# Which mutations suit a nanobody against YbiA?

A tryptophan sits in a loop at this binding site on the Escherichia coli N-glycosidase YbiA, sharing the surface with acidic residues and a hydrophobic stretch of helix.

Target sequence: MPVRAQRIQHVMQDTIINFYSTSDDYGDFSNFAAWPIKVDGKTWPTSEHYFQAQKFLDEKYREEIRRVSSPMVAARMGRDRSKPLRKNWESVKEQVMRKALRAKFEQHAELRALLLATAPAKLVEHTENDAYWGDGGHGKGKNRLGYLLMELREQLAIEK

Starting nanobody: EVQLVESGGGVVQPGGSLRLSCAASGFAFSKAHMYWYRQAAGIERELIASILKKGSAIYVDSVKGRFTISRDNSENTMYLQMNSLRAEDTGLYYCAALEKSEATYTIERYWGQGTLVTVSS

Predicted starting complex, target first:
Amino acid sequence: MPVRAQRIQHVMQDTIINFYSTSDDYGDFSNFAAWPIKVDGKTWPTSEHYFQAQKFLDEKYREEIRRVSSPMVAARMGRDRSKPLRKNWESVKEQVMRKALRAKFEQHAELRALLLATAPAKLVEHTENDAYWGDGGHGKGKNRLGYLLMELREQLAIEK
Amino acid sequence: EVQLVESGGGVVQPGGSLRLSCAASGFAFSKAHMYWYRQAAGIERELIASILKKGSAIYVDSVKGRFTISRDNSENTMYLQMNSLRAEDTGLYYCAALEKSEATYTIERYWGQGTLVTVSS
């Protein structure tokens, strides 16, 4: 059955892009990649800075997060339990991420072109550090960042 | 100091071909993604082609199938082969590079001065 062999190879080999390090070809999909975004009248050094700042209603703390250079420091500040989180954070966090990703990929033509070129591959944030946004390192995480990137990819392709 | 020098622009008839070169120095060329942009009179620069550090090429729809981007890491040079040229391809063509710093979490764009391509009868 020659048709069976052709279809099996295309499905298994052509469908997954893992992104991990900012140093590889698809590392720019990481929220830690240094692509500044303009959102809500301010420039944010990375999408990670924006995302972490939105956890808090305190404008002074948001500004502190925006002003650090390292996205790793911004992420640590977003985990600071001495600061009150907005109470609906878990219900809005994916929409916050959608807004950040939309800004990032609309505002940087290089990233928009890169994202569009990945179709129809599955995008996976491959990291041991996060099983909600990423795959947890062993592939069983929810990969919500990868799915939101694929959703945005479809939206941007239609709008061309 | 980073330098990008484009060459190969000129005047060509519709349907003709040109090959652009971008000679690069002052950074680790083999570790950089490289880009071609063009700017027509009165509009902003637009990205037209990308070549990733591992050699994958990405094109915008308006040039796909007509333009080919390539790189030669041994010569620190990126190329753009332009075939089936049209009047709307007229413009100033810039090469660009992005330098990333993992130590400071910054990206810096470098631009060449551009090479002019004119497509006219």

All structures and outcomes here are computed predictions, with nothing measured in a lab. Numbering runs sequentially along each chain rather than following an antibody scheme. Each candidate is made from the parent, the best design so far.

Initially, the binder's CDR2 lies against target Ser23 to Asp25 and the helix bearing Leu114. CDR3 covers target Trp35 and Pro71 and forms salt bridges with Asp28 and Glu110.

## Leu52→Phe and Lys53→His

Do these two CDR2 mutations make a better or a worse binder? A worse one, by prediction.

Phe52 keeps leucine's contacts with target Asp25 and Leu114. Lys53, however, hydrogen-bonds to the target's Ser23 backbone and rests against Asp24, whereas histidine only grazes that loop. Binder His33 and Lys54 also lose their packing against Asp25. A looser hold on the loop may explain the decline, though neither mutation is tested alone.

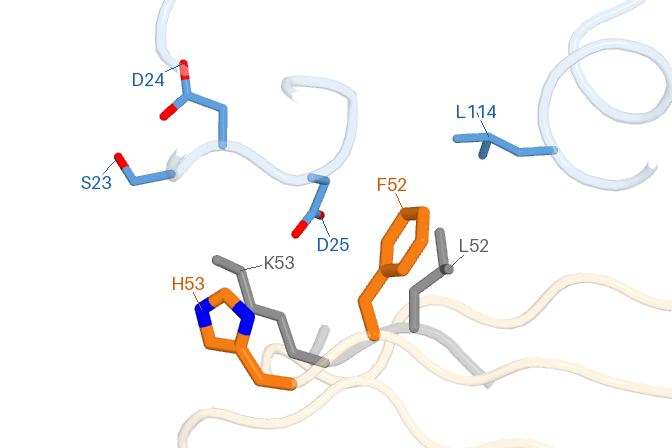
Leu52→Phe and Lys53→His, with old side chains gray, new ones orange, and target Ser23, Asp24, Asp25 and Leu114 blue. These views use one predicted model apiece and draw its polar contacts as dashes; the discussion ignores those that don't recur across predictions.

## Lys53→Pro, Lys100→Leu, Tyr105→Asn and Ile107→Leu

What is the verdict on these four mutations? Strongly detrimental to predicted binding.

In the parent, Lys53 bonds to target Ser23, Lys100 pairs with Asp28, Tyr105 meets Ser70 and Pro71, and Ile107 covers Ala34 and Trp35. The candidate cannot be placed reliably, so its contacts are unknown. Disturbing two binding loops at once may be too much.

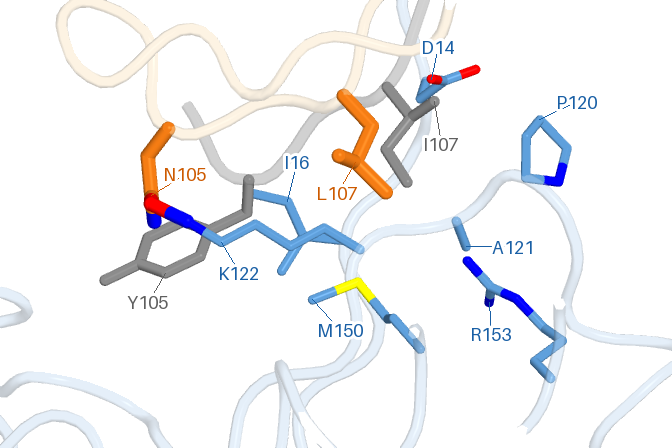
Ile107→Leu and Tyr105→Asn, with the parent overlaid on the candidate's pose and target residues including Asp14, Pro120 and Met150.

## Lys54→Arg, Ile58→Met, Thr104→Asn and Tyr105→Gln

Is this candidate worth synthesizing for tighter binding? No, it is expected to bind far worse.

The parent's Lys54 lies against target Asp25, and Ile58 against Ala113, Leu114 and Ala117. Its Thr104 brushes target Ser69, while Tyr105 covers Ser70 and Pro71. No trustworthy arrangement emerges after mutation, so contacts cannot identify the cause.

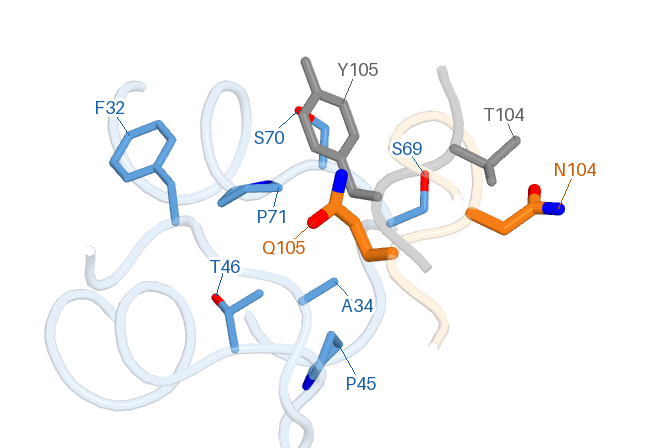
Tyr105→Gln and Thr104→Asn, with target residues including Ser69, Ser70 and Pro71.

## His33→Lys and Ile58→Val

Does this pair weaken binding, as a colleague thinks? No, predicted binding is stronger, and this candidate becomes the parent.

In CDR1, His33 simply rests against target Asp25. Lysine keeps that contact, hydrogen-bonds to the Asp25 backbone and forms a salt bridge with Asp28. Binder Lys53 also gains a backbone hydrogen bond to Asp25, while Val58 touches the same three helix residues as isoleucine. A long, positive side chain reaching an acidic patch is the likelier source of the gain, although the mutations are not separated.

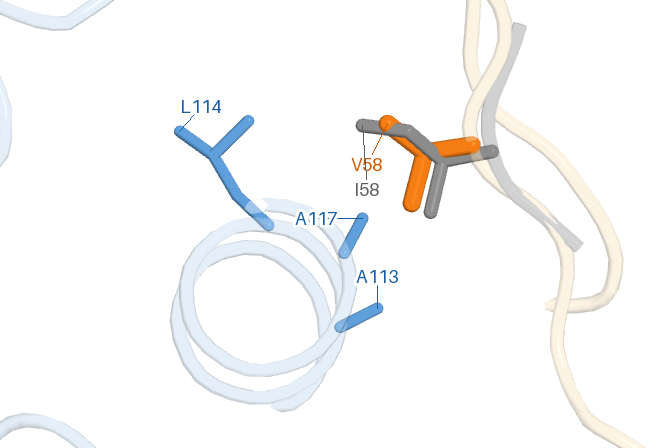
Ile58→Val beside target Ala113, Leu114 and Ala117.

## Lys33→Gly and Lys54→Ser

Would you judge the binder better or worse with these mutations? Probably worse, according to the prediction.

Glycine gives up all of Lys33's contacts with target Asp25 and Asp28. Ser54 keeps a backbone hydrogen bond to Asp25 and adds another bond to it, and binder Glu102 gains bonds to target Thr22 and Ser23. These additions apparently fall short of replacing the lost interactions.

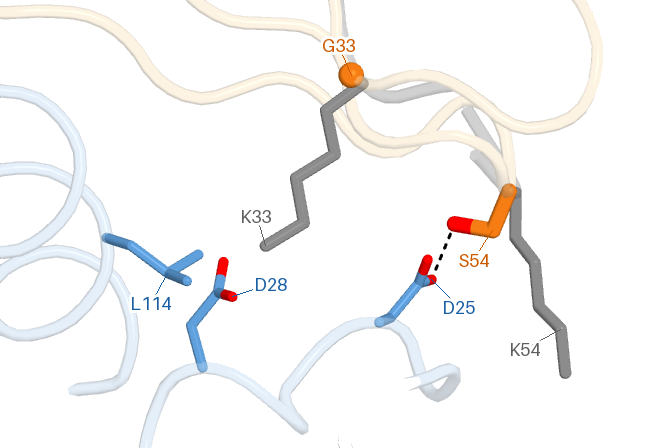
Lys33→Gly and Lys54→Ser with target Asp25, Asp28 and Leu114.

## Lys33→Trp, Glu102→His, Tyr105→Asn and Arg109→His

How does this combination fare? It is heavily detrimental in the prediction.

The parent's Lys33 and Arg109 form salt bridges with target Asp28 and Glu110, its Glu102 skims Thr22, and its Tyr105 spans Ser69 to Pro71. The candidate has no dependable placement. Removing two positive partners of target acids is a plausible cause.

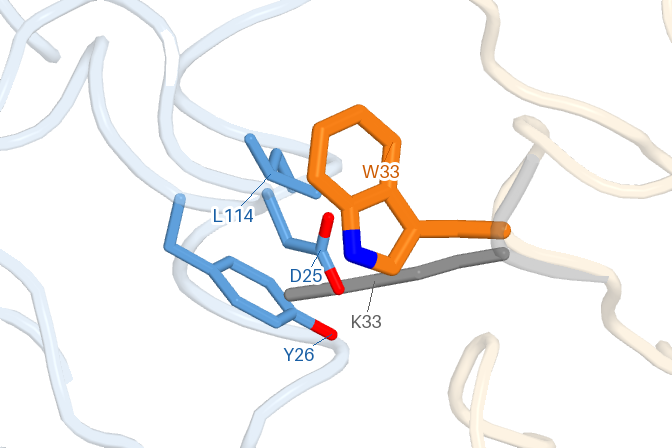
Lys33→Trp, with the parent overlaid on the candidate's pose and target Asp25, Tyr26 and Leu114.

## Leu52→Lys and Val58→Tyr

Would this pair be worth making to improve affinity? No, modelled binding is far worse.

Both parent residues touch target Leu114, with Leu52 also meeting Asp25 and Tyr26, and Val58 meeting Ala113 and Ala117. The new contacts are too uncertain to read, but a charge and a bulky ring probably suit this close hydrophobic fit poorly.

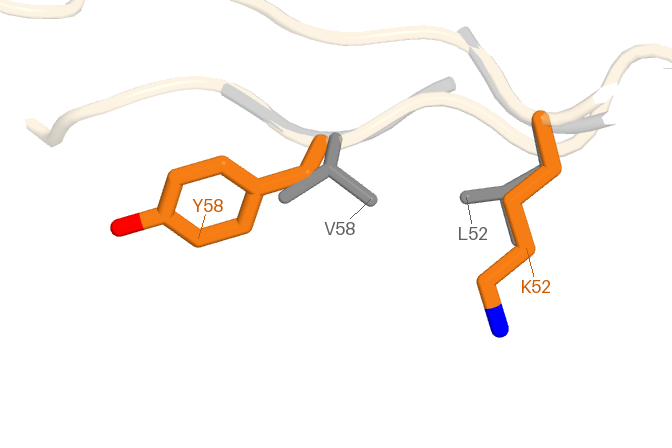
Leu52→Lys and Val58→Tyr, with the parent overlaid on the candidate's pose.

## Leu98→Ile and Tyr105→Asn

A colleague expects poorer binding from this pair; do you agree? No, predicted binding is comparable, and the parent is retained.

Ile98 preserves leucine's contact with target Trp35 and also reaches Glu110. Asn105 keeps target Pro71 but loses Ser69 and Ser70. Either the tyrosine ring is dispensable here or small gains elsewhere offset its loss. Tyr105→Asn alone is therefore unlikely to explain the earlier large declines.

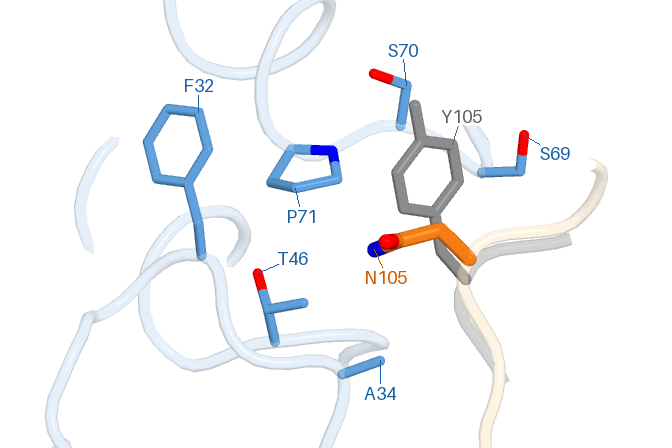
Tyr105→Asn with target residues including Ala34, Ser69, Ser70 and Pro71.

## Lys54→Tyr and Tyr105→His

Do these mutations improve or impair the binder? They impair predicted binding greatly.

In the parent, the Lys54 backbone bonds to target Asp25, and Tyr105 lies along Ser69 to Pro71. The candidate finds no convincing position. Since position 105 can accept asparagine, suspicion leans toward a large ring at 54, but that remains an inference.

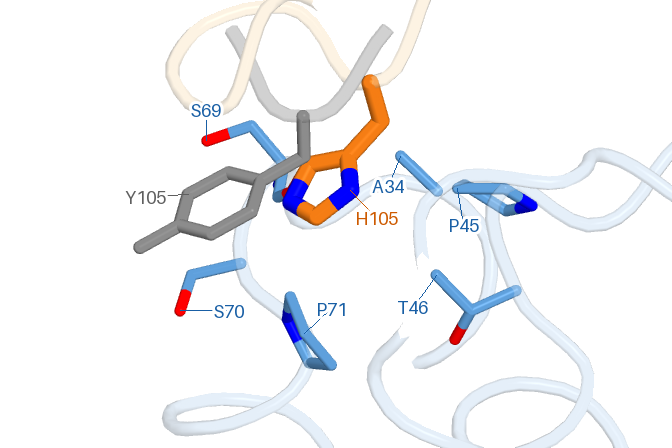
Tyr105→His with target residues including Thr46, Ser69, Ser70 and Pro71.

## Val58→Phe and Glu102→Thr

What is the verdict on this pair? Very detrimental to computed binding.

Val58 touches target Ala113, Leu114 and Ala117, whereas phenylalanine reaches only Ala117. Binder Leu47 also loses target Ala109 and Glu110. Thr102 gives up just a glancing contact with target Thr22, so the likelier explanation is that the ring props the binder away from the helix.

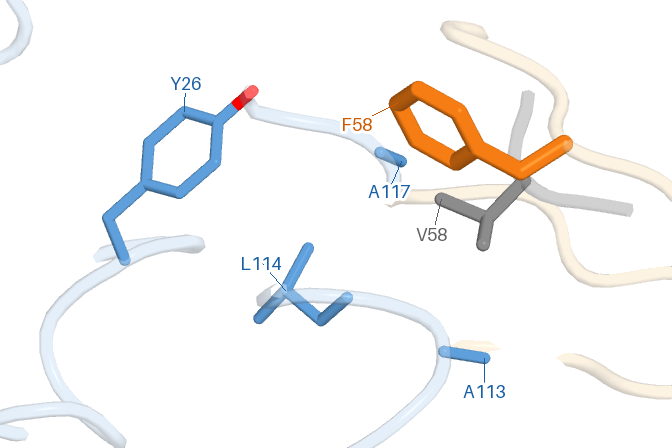
Val58→Phe with target Tyr26, Ala113, Leu114 and Ala117.

## Lys33→Asn, Lys100→Pro, Tyr105→Arg and Arg109→Leu

Should someone seeking tighter binding make this candidate? No, it is predicted to be far weaker.

The mutations remove both lysines paired with target Asp28, the arginine paired with Glu110, and the ring lying on Pro71. With no reliable complex to inspect, the loss of three salt bridges is a reasonable but unproven explanation.

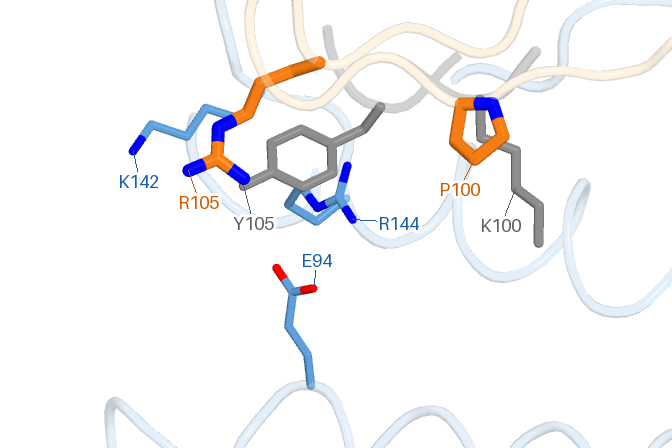
Tyr105→Arg and Lys100→Pro, with the parent overlaid on the candidate's pose and target Glu94, Lys142 and Arg144.

## Lys100→Leu and Ile107→Leu

Is binding poorer with these two leucines, as a colleague suggests? Yes, the prediction is worse than for the parent.

Leu100 loses lysine's salt bridge with target Asp28 and its hydrogen bond to the Thr22 backbone. Leu107 keeps target Trp35 but loses Ala34, and binder Lys33 and Lys53 no longer pack against Asp25. The missing polar contacts may matter most in this parent.

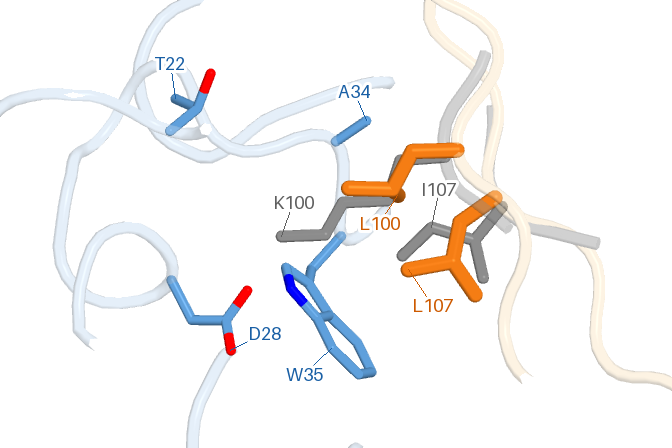
Ile107→Leu and Lys100→Leu with target Thr22, Asp28, Ala34 and Trp35.

## Ser56→Thr and Ile107→Leu

Does this pair give a better or a worse binder? A better one, by prediction, and it becomes the parent.

Ser56 has no consistent target contact, but threonine nestles against target Asp25 and hydrogen-bonds to it through both backbone and side chain. Binder Gly55 adds another backbone bond, although Lys33 lets go of Asp25. Leu107 covers target Ala34 and Trp35 just as isoleucine does. The gain thus seems to come from CDR2, where branched threonine may steady the turn, though it is not tested alone.

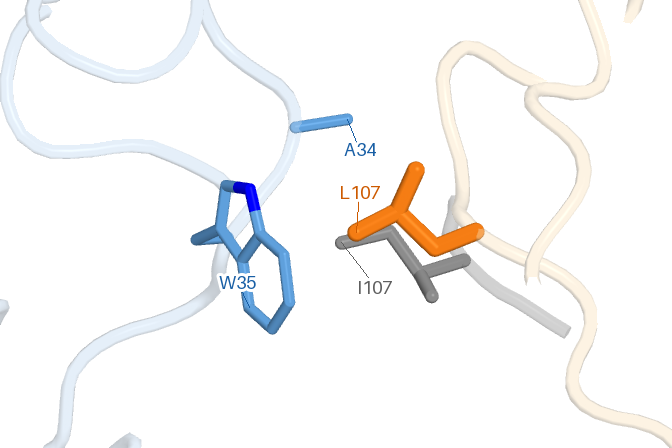
Ile107→Leu beside target Ala34 and Trp35.

## Lys53→Thr, Ala57→Thr, Lys100→Leu and Arg109→Lys

What is the verdict on this set? Beneficial to predicted binding, so all four are carried forward.

Thr53 keeps the backbone bond to target Asp25 and trades lysine's bond to Ser23 for another to Asp25. Position 57 makes no lasting contact either way, and Lys109 preserves the salt bridge with target Glu110. Binder Tyr105 shifts from target Ser69 and Ser70 toward Phe32 and Ala34.

Leu100 only brushes target Ala34, but in this parent Lys100 already lacks its salt bridge and merely grazes Thr22, which may be why replacing it is now tolerated. The extra bond to Asp25 plausibly helps, though no single mutation can take the credit.

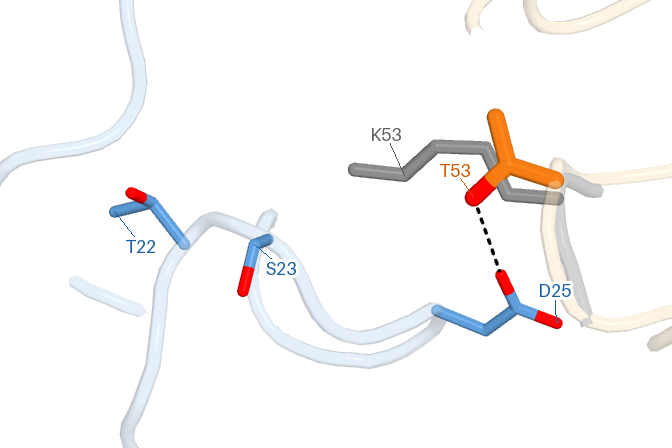
Lys53→Thr with target Thr22, Ser23 and Asp25.

## Which design comes out best?

The last candidate does, with predicted binding far better than at the start and a confidently modelled interface. It carries His33→Lys, Lys53→Thr, Ser56→Thr, Ala57→Thr, Ile58→Val, Lys100→Leu, Ile107→Leu and Arg109→Lys.

Final nanobody: EVQLVESGGGVVQPGGSLRLSCAASGFAFSKAKMYWYRQAAGIERELIASILTKGTTVYVDSVKGRFTISRDNSENTMYLQMNSLRAEDTGLYYCAALELSEATYTLEKYWGQGTLVTVSS

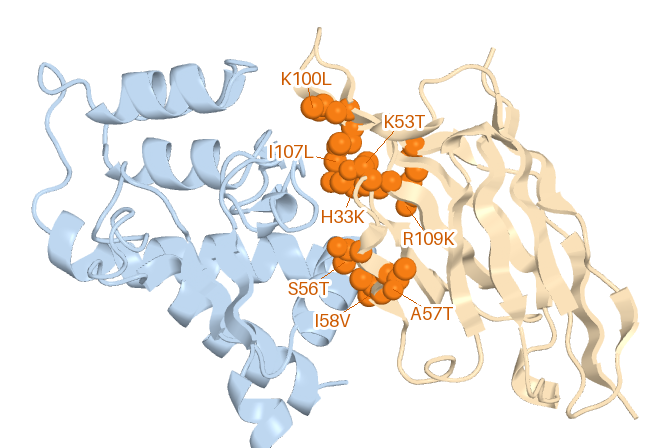
The final complex, with the target pale blue, the binder pale orange and side chains that differ from the start as orange spheres.

## What does YbiA want from a binder?

The predictions favor surrounding target Asp25 with hydrogen bonds, from the binder's backbone at 53 to 56 and from threonines at 53 and 56. They also favor positive partners for the other acids: lysine at 33 for target Asp28, and lysine or arginine at 109 for Glu110, which binder Tyr37 also bonds to.

Aliphatic side chains suit the hydrophobic patches: leucine at 52 and valine at 58 against the target's Leu114 helix, and leucine or isoleucine at 98 and 107 against Trp35. Binder position 105 allows some variation, while the value of lysine at 100 appears to depend on its surroundings.

The predictions argue against aromatic rings at 58 and against removing the charges at 33 and 109. A charge at 52 and rings at 52 to 54 also look unfavorable, although all these warnings rest on mutations made in combination.